# Mutating a nanobody against UDP-N-acetylglucosamine pyrophosphorylase

We began with a nanobody that had no reliably predicted way of sitting on its target, a clostridial UDP-N-acetylglucosamine pyrophosphorylase. The structures and binding effects that follow may be plausible, but all were computed and none measured.

The target, possibly a single domain of the enzyme: MVHELTVYKLGKLLNELSSQYDVNLLVKRKLSGGFITITGEVNVDYIPTDKKTLKGNNIIGLKVKNNSGEIDLKITGIKDTLFKVEVAPTKFKEVSIGGLSIDKIQESKDECKVRVDEDLIFTVSAPSEVVEKLI

The starting nanobody: EVKLVESGGGLVQPGGSLRLSCAASGRTFSIRAMGWYRQTPGKQRDLVAGININGGTNYGDSVKGRFTISRDNTKNTVYLQMNSLKPEDTAVYYCAASERNGARPERVAYWGQGTQVTVSS

This is the structural model for those sequences.
């Protein structure tokens, strides 16, 4: 399901998810000739504390940690701009032993993806319906 | 290194209240979440309540609406207000601290020694 969230609401959501679940980020950045992919485990350093999108209170601070190190990322809100947030179950291929039609697409019951705009994908160790209730 | 010191446990009748405190000392700048777990004999530690540095809270299903976690940032101290206590709340309560936003048991970096809470008529 697709939602539209202010930076305040998005920050609140990410903070609540990271308090209860494992949250991992995948970011694809388009470059000439390809993509750079950044992945890692997410900790939320700070979030907006005011519902209004104001300078100085319009940034979600994230730390993303992987085997190569730790990166600071910022999600910045602009006035009344809304983030498109889509929540969906993680999909995987199920392989049956010894049978036909073995590469069936399945939906996870304990993991979902939260896509923010086009290029931020959060993987959350929770069912999609649980995450939907926090929005 | 971080040291956690719990206080406030004891014996209380059903329907009563207790307030647990946990003070953190040492290298507390690395702590991103603090919380409470409880354990009965023969069982794993269960989450009771957690609070992170941004004020995000989570609660175990059996305590929602009865227990409240709070934090005093000036003292590196978390509190658990336990109201409407039931015999099934009887357990050893452990303070926990994590260097992650969440306080899942496998991600807890520091544990207190525990304080007994007994709810008995």
């Amino acid at each position: 399901m697709v939602h539209e969230l202010t930076v305040y609401k998005l920050g609140k959501l990410l903070n609540e998810l990271s308090s209860q679940y494992d949250v991992n980020l995948l970011v694809k950045r388009k470059l000439s000739g390809g993509f750079i992919t950044i992945t890692g485990e997410v900790n939320v350093d700070y979030i907006p504390t005011d519902k209004k999108t104001l300078k100085g209170n319009n940034i979600i601070g994230l730390k993303v940690k992987n085997n190569s190190g730790e990166i600071d990322l910022k999600i910045t809100g602009i006035k009344d701009t809304l983030f498109k947030v889509e929540v969906a179950p993680t999909k995987f291929k199920e392989v049956s032993i010894g049978g036909l039609s073995i590469d069936k697409i399945q939906e996870s019951k304990d993991e979902c993806k939260v896509r923010v705009d086009e290029d931020l994908i959060f993987t959350v160790s929770a069912p999609s319906e649980v995450v939907e209730k926090l929005i | 290194e971080v040291k956690l010191v719990e206080s406030g446990g004891g014996l209380v009748q059903p329907g009563g209240s207790l307030r647990l405190s946990c003070a953190a000392s040492g290298r507390t700048f690395s702590i991103r979440a603090m919380g409470w777990y409880r354990q009965t004999p023969g069982k794993q530690r269960d989450l009771v309540a957690g609070i992170n540095i941004n004020g995000g809270t989570n609660y175990g299903d059996s305590v929602k609406g009865r227990f409240t976690i709070s934090r005093d940032n000036t003292k590196n101290t978390v509190y658990l207000q336990m109201n409407s206590l039931k015999p099934e709340d009887t357990a050893v309560y452990y303070c926990a601290a994590s260097e992650r936003n969440g306080a899942r048991p496998e991600r807890v970096a520091y544990w207190g020694q525990g304080t007994q809470v007994t709810v008995s008529s």

Residues were numbered sequentially along each chain, without an antibody scheme. Every mutation was made in the nanobody and judged against the current lead, the best design up to that point.

## Trial 1: asparagine 54 to leucine

Changing asparagine 54 to leucine, in the CDR2 loop, gave a predicted loss. A polar amide became a hydrophobic side chain, but neither design docked convincingly, so contacts offered no explanation.

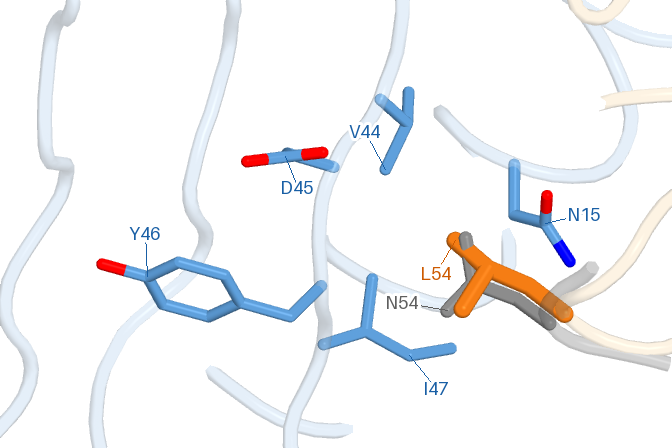
Asparagine 54 (gray) to leucine (orange), with target Asn15, Val44, Asp45, Tyr46 and Ile47 (blue). These views use one predicted model apiece and draw its polar contacts as dashes; the text follows the consensus of the predictions, so the two can differ.

## Trial 2: arginine 32 to histidine

Arginine 32 to histidine, in CDR1, ranked lower. A long, positive side chain gave way to a mostly neutral ring. With both placements uncertain, the cause remained open.

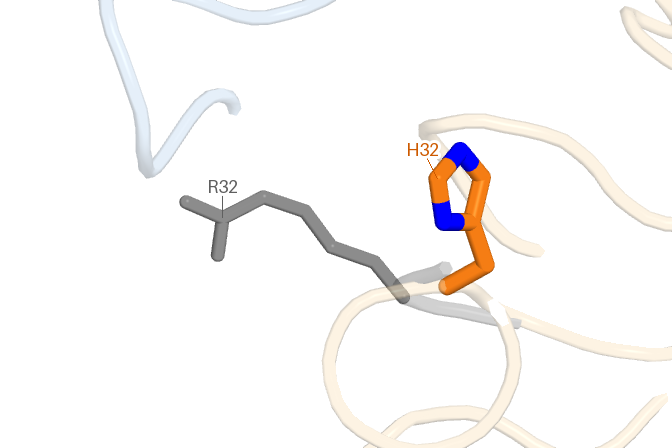
Arginine 32 to histidine, with the old binder overlaid on the new pose and no target residue close enough to draw.

## Trial 3: asparagine 101 to glutamate

In CDR3, asparagine 101 to glutamate came out behind in the prediction. It added length and negative charge, with no dependable pose in which to interpret either. The starting design remained the current lead.

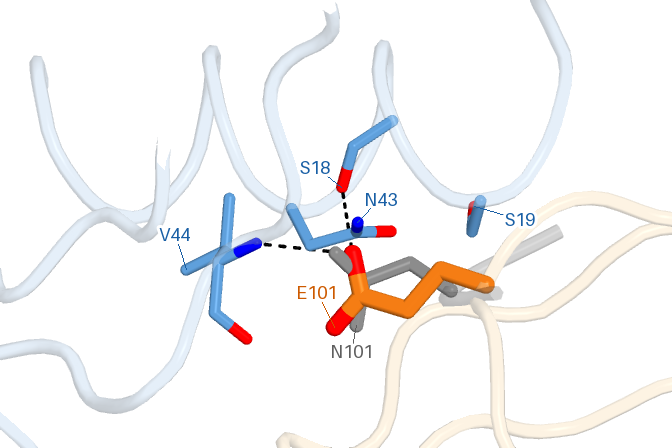
Asparagine 101 to glutamate, with target Ser18, Ser19, Asn43 and Val44.

## Trial 4: arginine 107 to asparagine

Arginine 107 to asparagine, also in CDR3, brought a predicted gain and became the current lead. The nanobody now had a credible pose, in which Asn107 just grazed the target's Asp22. So light a contact explained little, though a compact, neutral amide may have helped the loop settle.

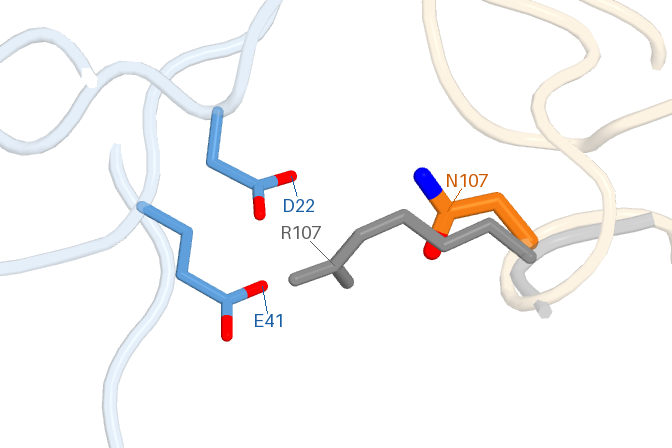
Arginine 107 to asparagine, with target Asp22 and Glu41.

## Trial 5: asparagine 107 to glycine

Taking asparagine 107 to glycine made a far poorer predicted binder. The brush with the target's Asp22 gave way to an uncertain pose. Perhaps glycine, lacking a side chain, left CDR3 too flexible. Asn107 stayed.

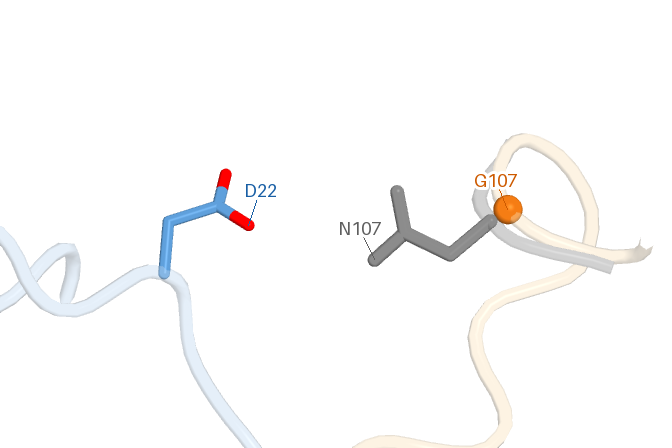
Asparagine 107 to glycine, with target Asp22.

## Trial 6: asparagine 101 to tyrosine

Asparagine 101 to tyrosine caused a large predicted loss and was dropped. Asn101 had nestled against the target's Ser18, Asn43 and Val44, spanning a helix and a strand. It had hydrogen-bonded to Ser18 and the Val44 backbone, and through its own backbone to Asn43. With tyrosine, no clear pose survived, suggesting that the ring was too bulky for this polar niche.

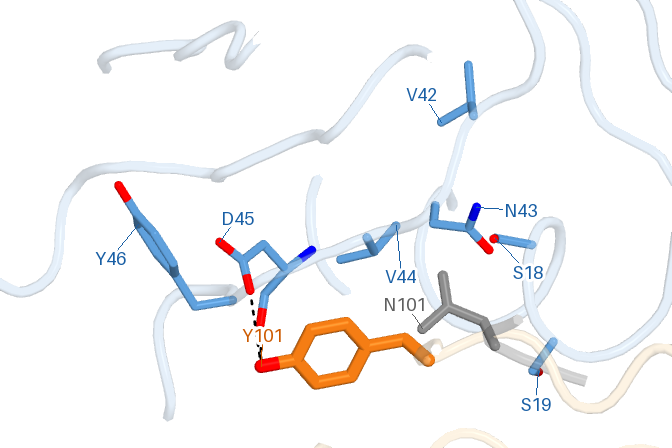
Asparagine 101 to tyrosine, with target Ser18, Ser19 and Val42 through Tyr46.

## Trial 7: isoleucine 53 to proline

Back in CDR2, isoleucine 53 to proline ranked far lower. Ile53 had only skimmed the target's Val44 and Asp45, yet replacing it left the placement unresolved. Proline restricts the backbone and removes its amide hydrogen, so it may have distorted the loop. Isoleucine stayed.

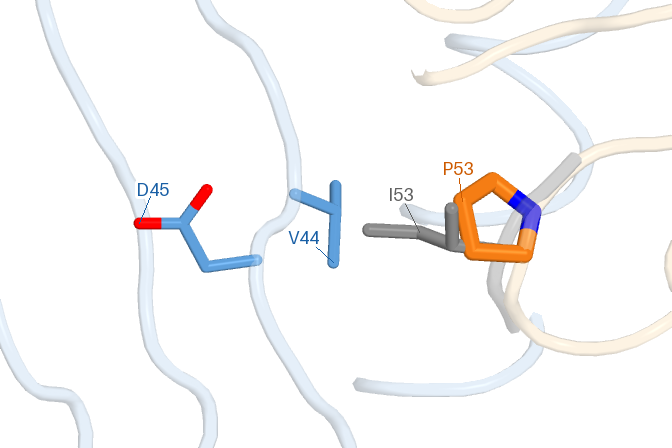
Isoleucine 53 to proline, overlaid on the earlier pose, with target Val44 and Asp45.

## Trial 8: glutamate 99 to serine

With glutamate 99 to serine, the nanobody was expected to be a much weaker binder, and the current lead held. Glu99 had made only glancing contact with the target's Asn43, too little to explain why the pose became unreliable. It may instead have supported the shape of CDR3.

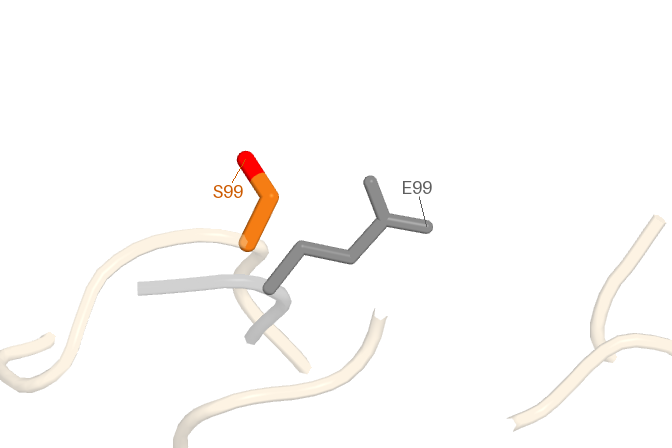
Glutamate 99 to serine, with no target residue close enough to draw.

## Trial 9: arginine 100 to asparagine

Arginine 100 to asparagine produced a poorer predicted binder and was set aside. In CDR3, Arg100 had rested against the target's Glu41 and formed a salt bridge with it. Asparagine lay against target Asn43 instead, while the nanobody's Arg32 met target Lys63. Losing the charge pair probably outweighed the new packing.

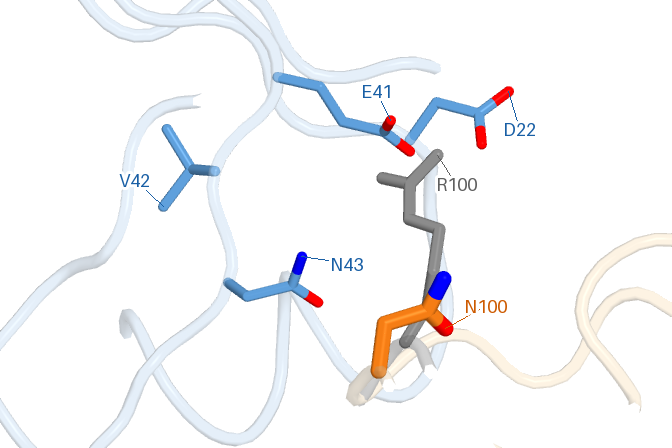
Arginine 100 to asparagine, with target Asp22, Glu41, Val42 and Asn43.

## Trial 10: glycine 102 to asparagine

Glycine 102 to asparagine came out far ahead in the prediction and became the current lead. Glycine had scarcely reached the target's Ser18 and Ser19. Asparagine packed against Ser19 and hydrogen-bonded to target Asp22 and the backbones of Ser18 and Tyr21. Its amide seemed well suited to this spot, where a helix gave way to a loop and offered backbone partners.

Its CDR3 neighbours gained hydrogen bonds to the target's backbone too: Arg100 with Val23 and Val42, and Arg104 with Gln20. Arg100 gave up its salt bridge to target Glu41, while the nanobody's Arg32 no longer sat near the like charge of target Lys63. The benefit probably reflected this whole rearrangement.

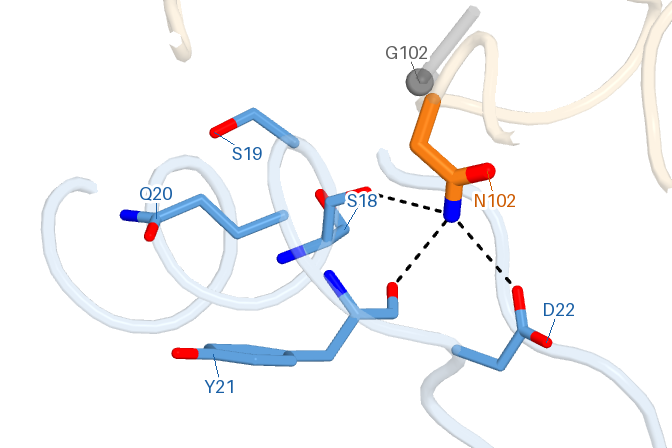
Glycine 102 to asparagine, with target Ser18 through Asp22.

## Trial 11: alanine 103 to valine

Next door, alanine 103 to valine ranked higher and was carried forward. Neither residue kept a consistent contact with the target, so the interface gave no direct explanation. Branched valine may have steadied CDR3.

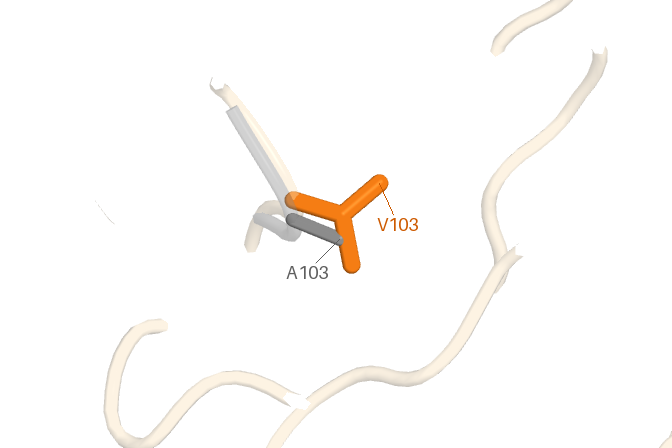
Alanine 103 to valine, with no target residue near enough to show.

## Trial 12: arginine 100 to phenylalanine

A large predicted loss followed from arginine 100 to phenylalanine. In the current lead, Arg100 formed a salt bridge with the target's Asp22, hydrogen-bonded to the Val23 and Val42 backbones, and leaned on Glu41. Phenylalanine merely packed against target Asn43. The nanobody's Asn102 also lost its hydrogen bond to Asp22, although Arg104 gained packing there. Like asparagine earlier, the ring apparently could not replace arginine's combination of reach, charge and hydrogen-bond donors. Arginine stayed.

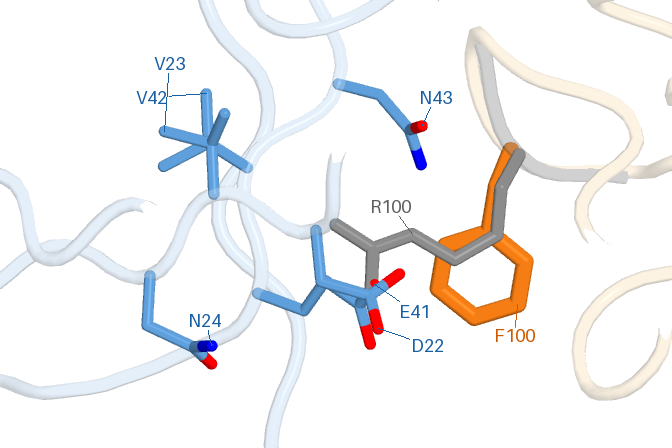
Arginine 100 to phenylalanine, with target Asp22 through Asn24 and Glu41 through Asn43.

## Trial 13: threonine 57 to glutamine

Threonine 57 to glutamine, in CDR2, ranked about level and was not adopted. The Thr57 backbone had hydrogen-bonded to the target's Ser19, which glutamine only brushed. That bond seemed to contribute little.

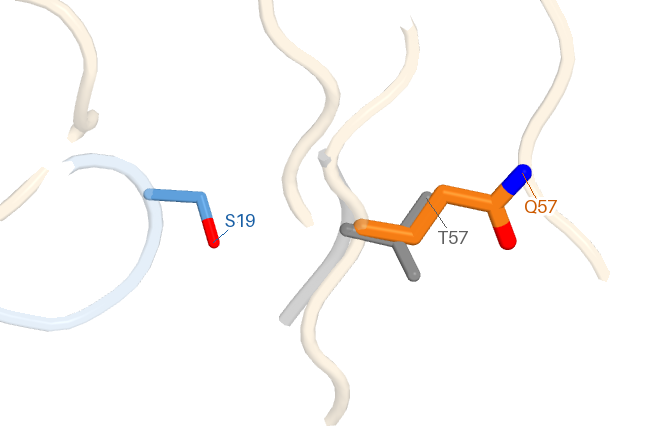
Threonine 57 to glutamine, with target Ser19.

## Trial 14: asparagine 101 to tyrosine

Asparagine 101 to tyrosine, now tried alongside Asn102 and Val103, fell far behind in the prediction and was discarded. Asparagine's network with the target's Ser18, Asn43 and Val44 again gave way to an undefined pose. Even the improved loop apparently could not accommodate the ring.

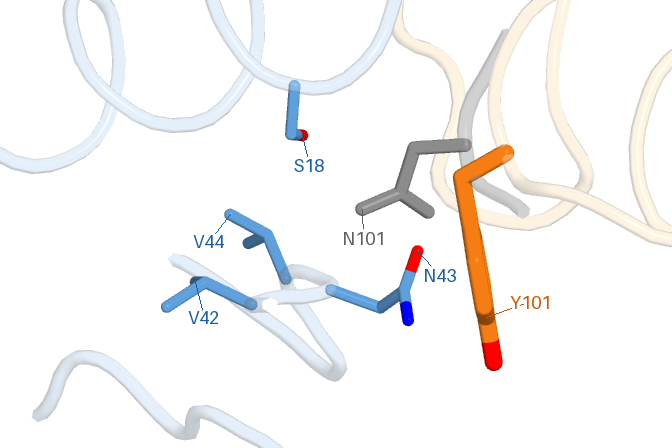
Asparagine 101 to tyrosine, with target Ser18, Val42, Asn43 and Val44.

## Trial 15: asparagine 58 to threonine

Asparagine 58 to threonine left the prediction essentially unchanged, and the current lead stood. Packing against the target's Gln20 became faint contact with Ser19 and Gln20, suggesting that little depended on this CDR2 contact.

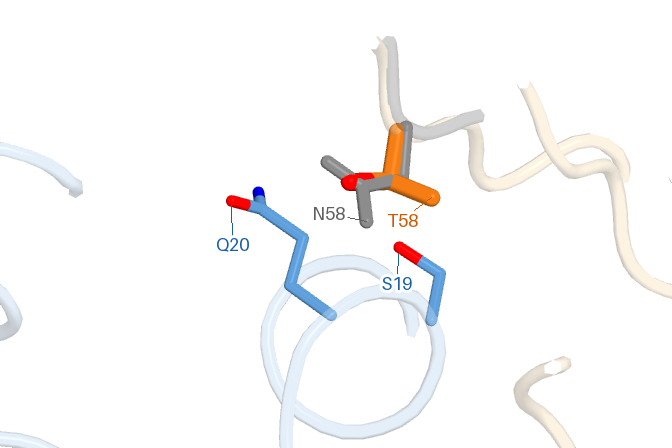
Asparagine 58 to threonine, with target Ser19 and Gln20.

## Trial 16: asparagine 101 to aspartate

Asparagine 101 to aspartate came out roughly even in the prediction and was not kept. Aspartate, nearly identical in shape, preserved the hydrogen bonds to the target's Ser18, Asn43 and Val44, though not the packing against Val44. Elsewhere, the nanobody's Arg32 gained a hydrogen bond to that valine's backbone, and its Asn54 lost packing against target Ile47. Set beside the losses with glutamate, in the starting design, and tyrosine, this suggested that size mattered more here than charge.

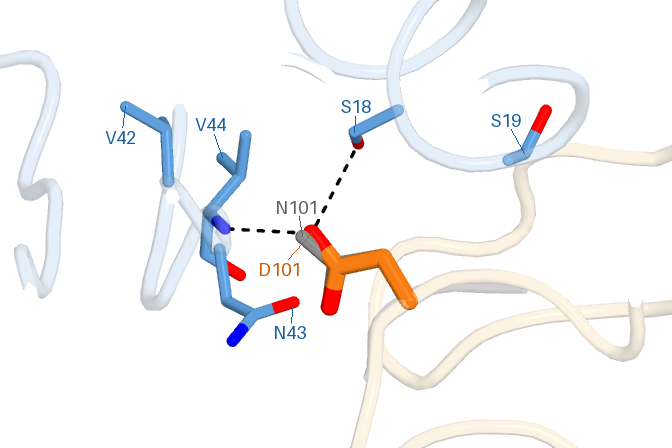
Asparagine 101 to aspartate, with target Ser18, Ser19 and Val42 through Val44.

## The mutations carried forward

The best design emerged from trial 11, combining arginine 107 to asparagine, glycine 102 to asparagine and alanine 103 to valine. It was a far better predicted binder than the start, with a confidently modelled interface.

Its sequence: EVKLVESGGGLVQPGGSLRLSCAASGRTFSIRAMGWYRQTPGKQRDLVAGININGGTNYGDSVKGRFTISRDNTKNTVYLQMNSLKPEDTAVYYCAASERNNVRPENVAYWGQGTQVTVSS

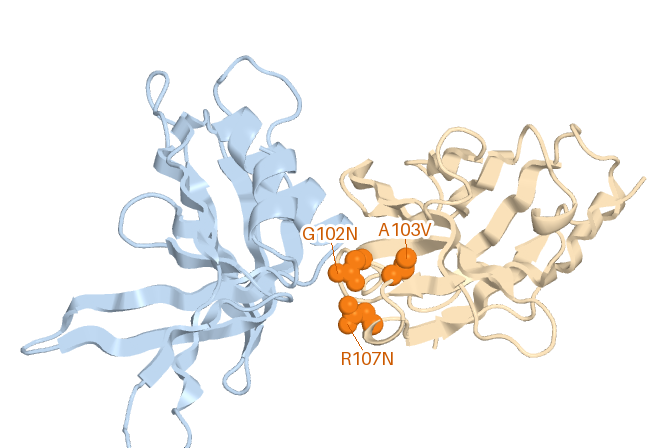
The final complex, with the target pale blue, the nanobody pale orange and the mutated side chains as orange spheres.

So what did this target want? The predictions favored a polar CDR3 spanning target Ser18 through Val23 and the strand from Glu41 through Val44. That meant a long, positive arginine at nanobody position 100, a short asparagine or aspartate at 101, and a hydrogen-bonding asparagine at 102. The target's Asp22 was a hub, taking salt bridges from Arg100 and Arg104 and hydrogen bonds from Asn102 and Asn107, despite the nanobody's like-charged Glu106 nearby.

Around that core, the nanobody's Arg32 paired with target Asp45, and its Asn52 and Asn54 hydrogen-bonded to target Asn15. Positions 57 and 58 tolerated the polar swaps tried.

The predictions disfavored aromatic rings at 100 and 101, a short amide at 100, proline at 53, serine at 99 and glycine at 107. They favored keeping Ile53, Glu99 and Val103, which had little or no contact with the target but may have held the binding loops in shape.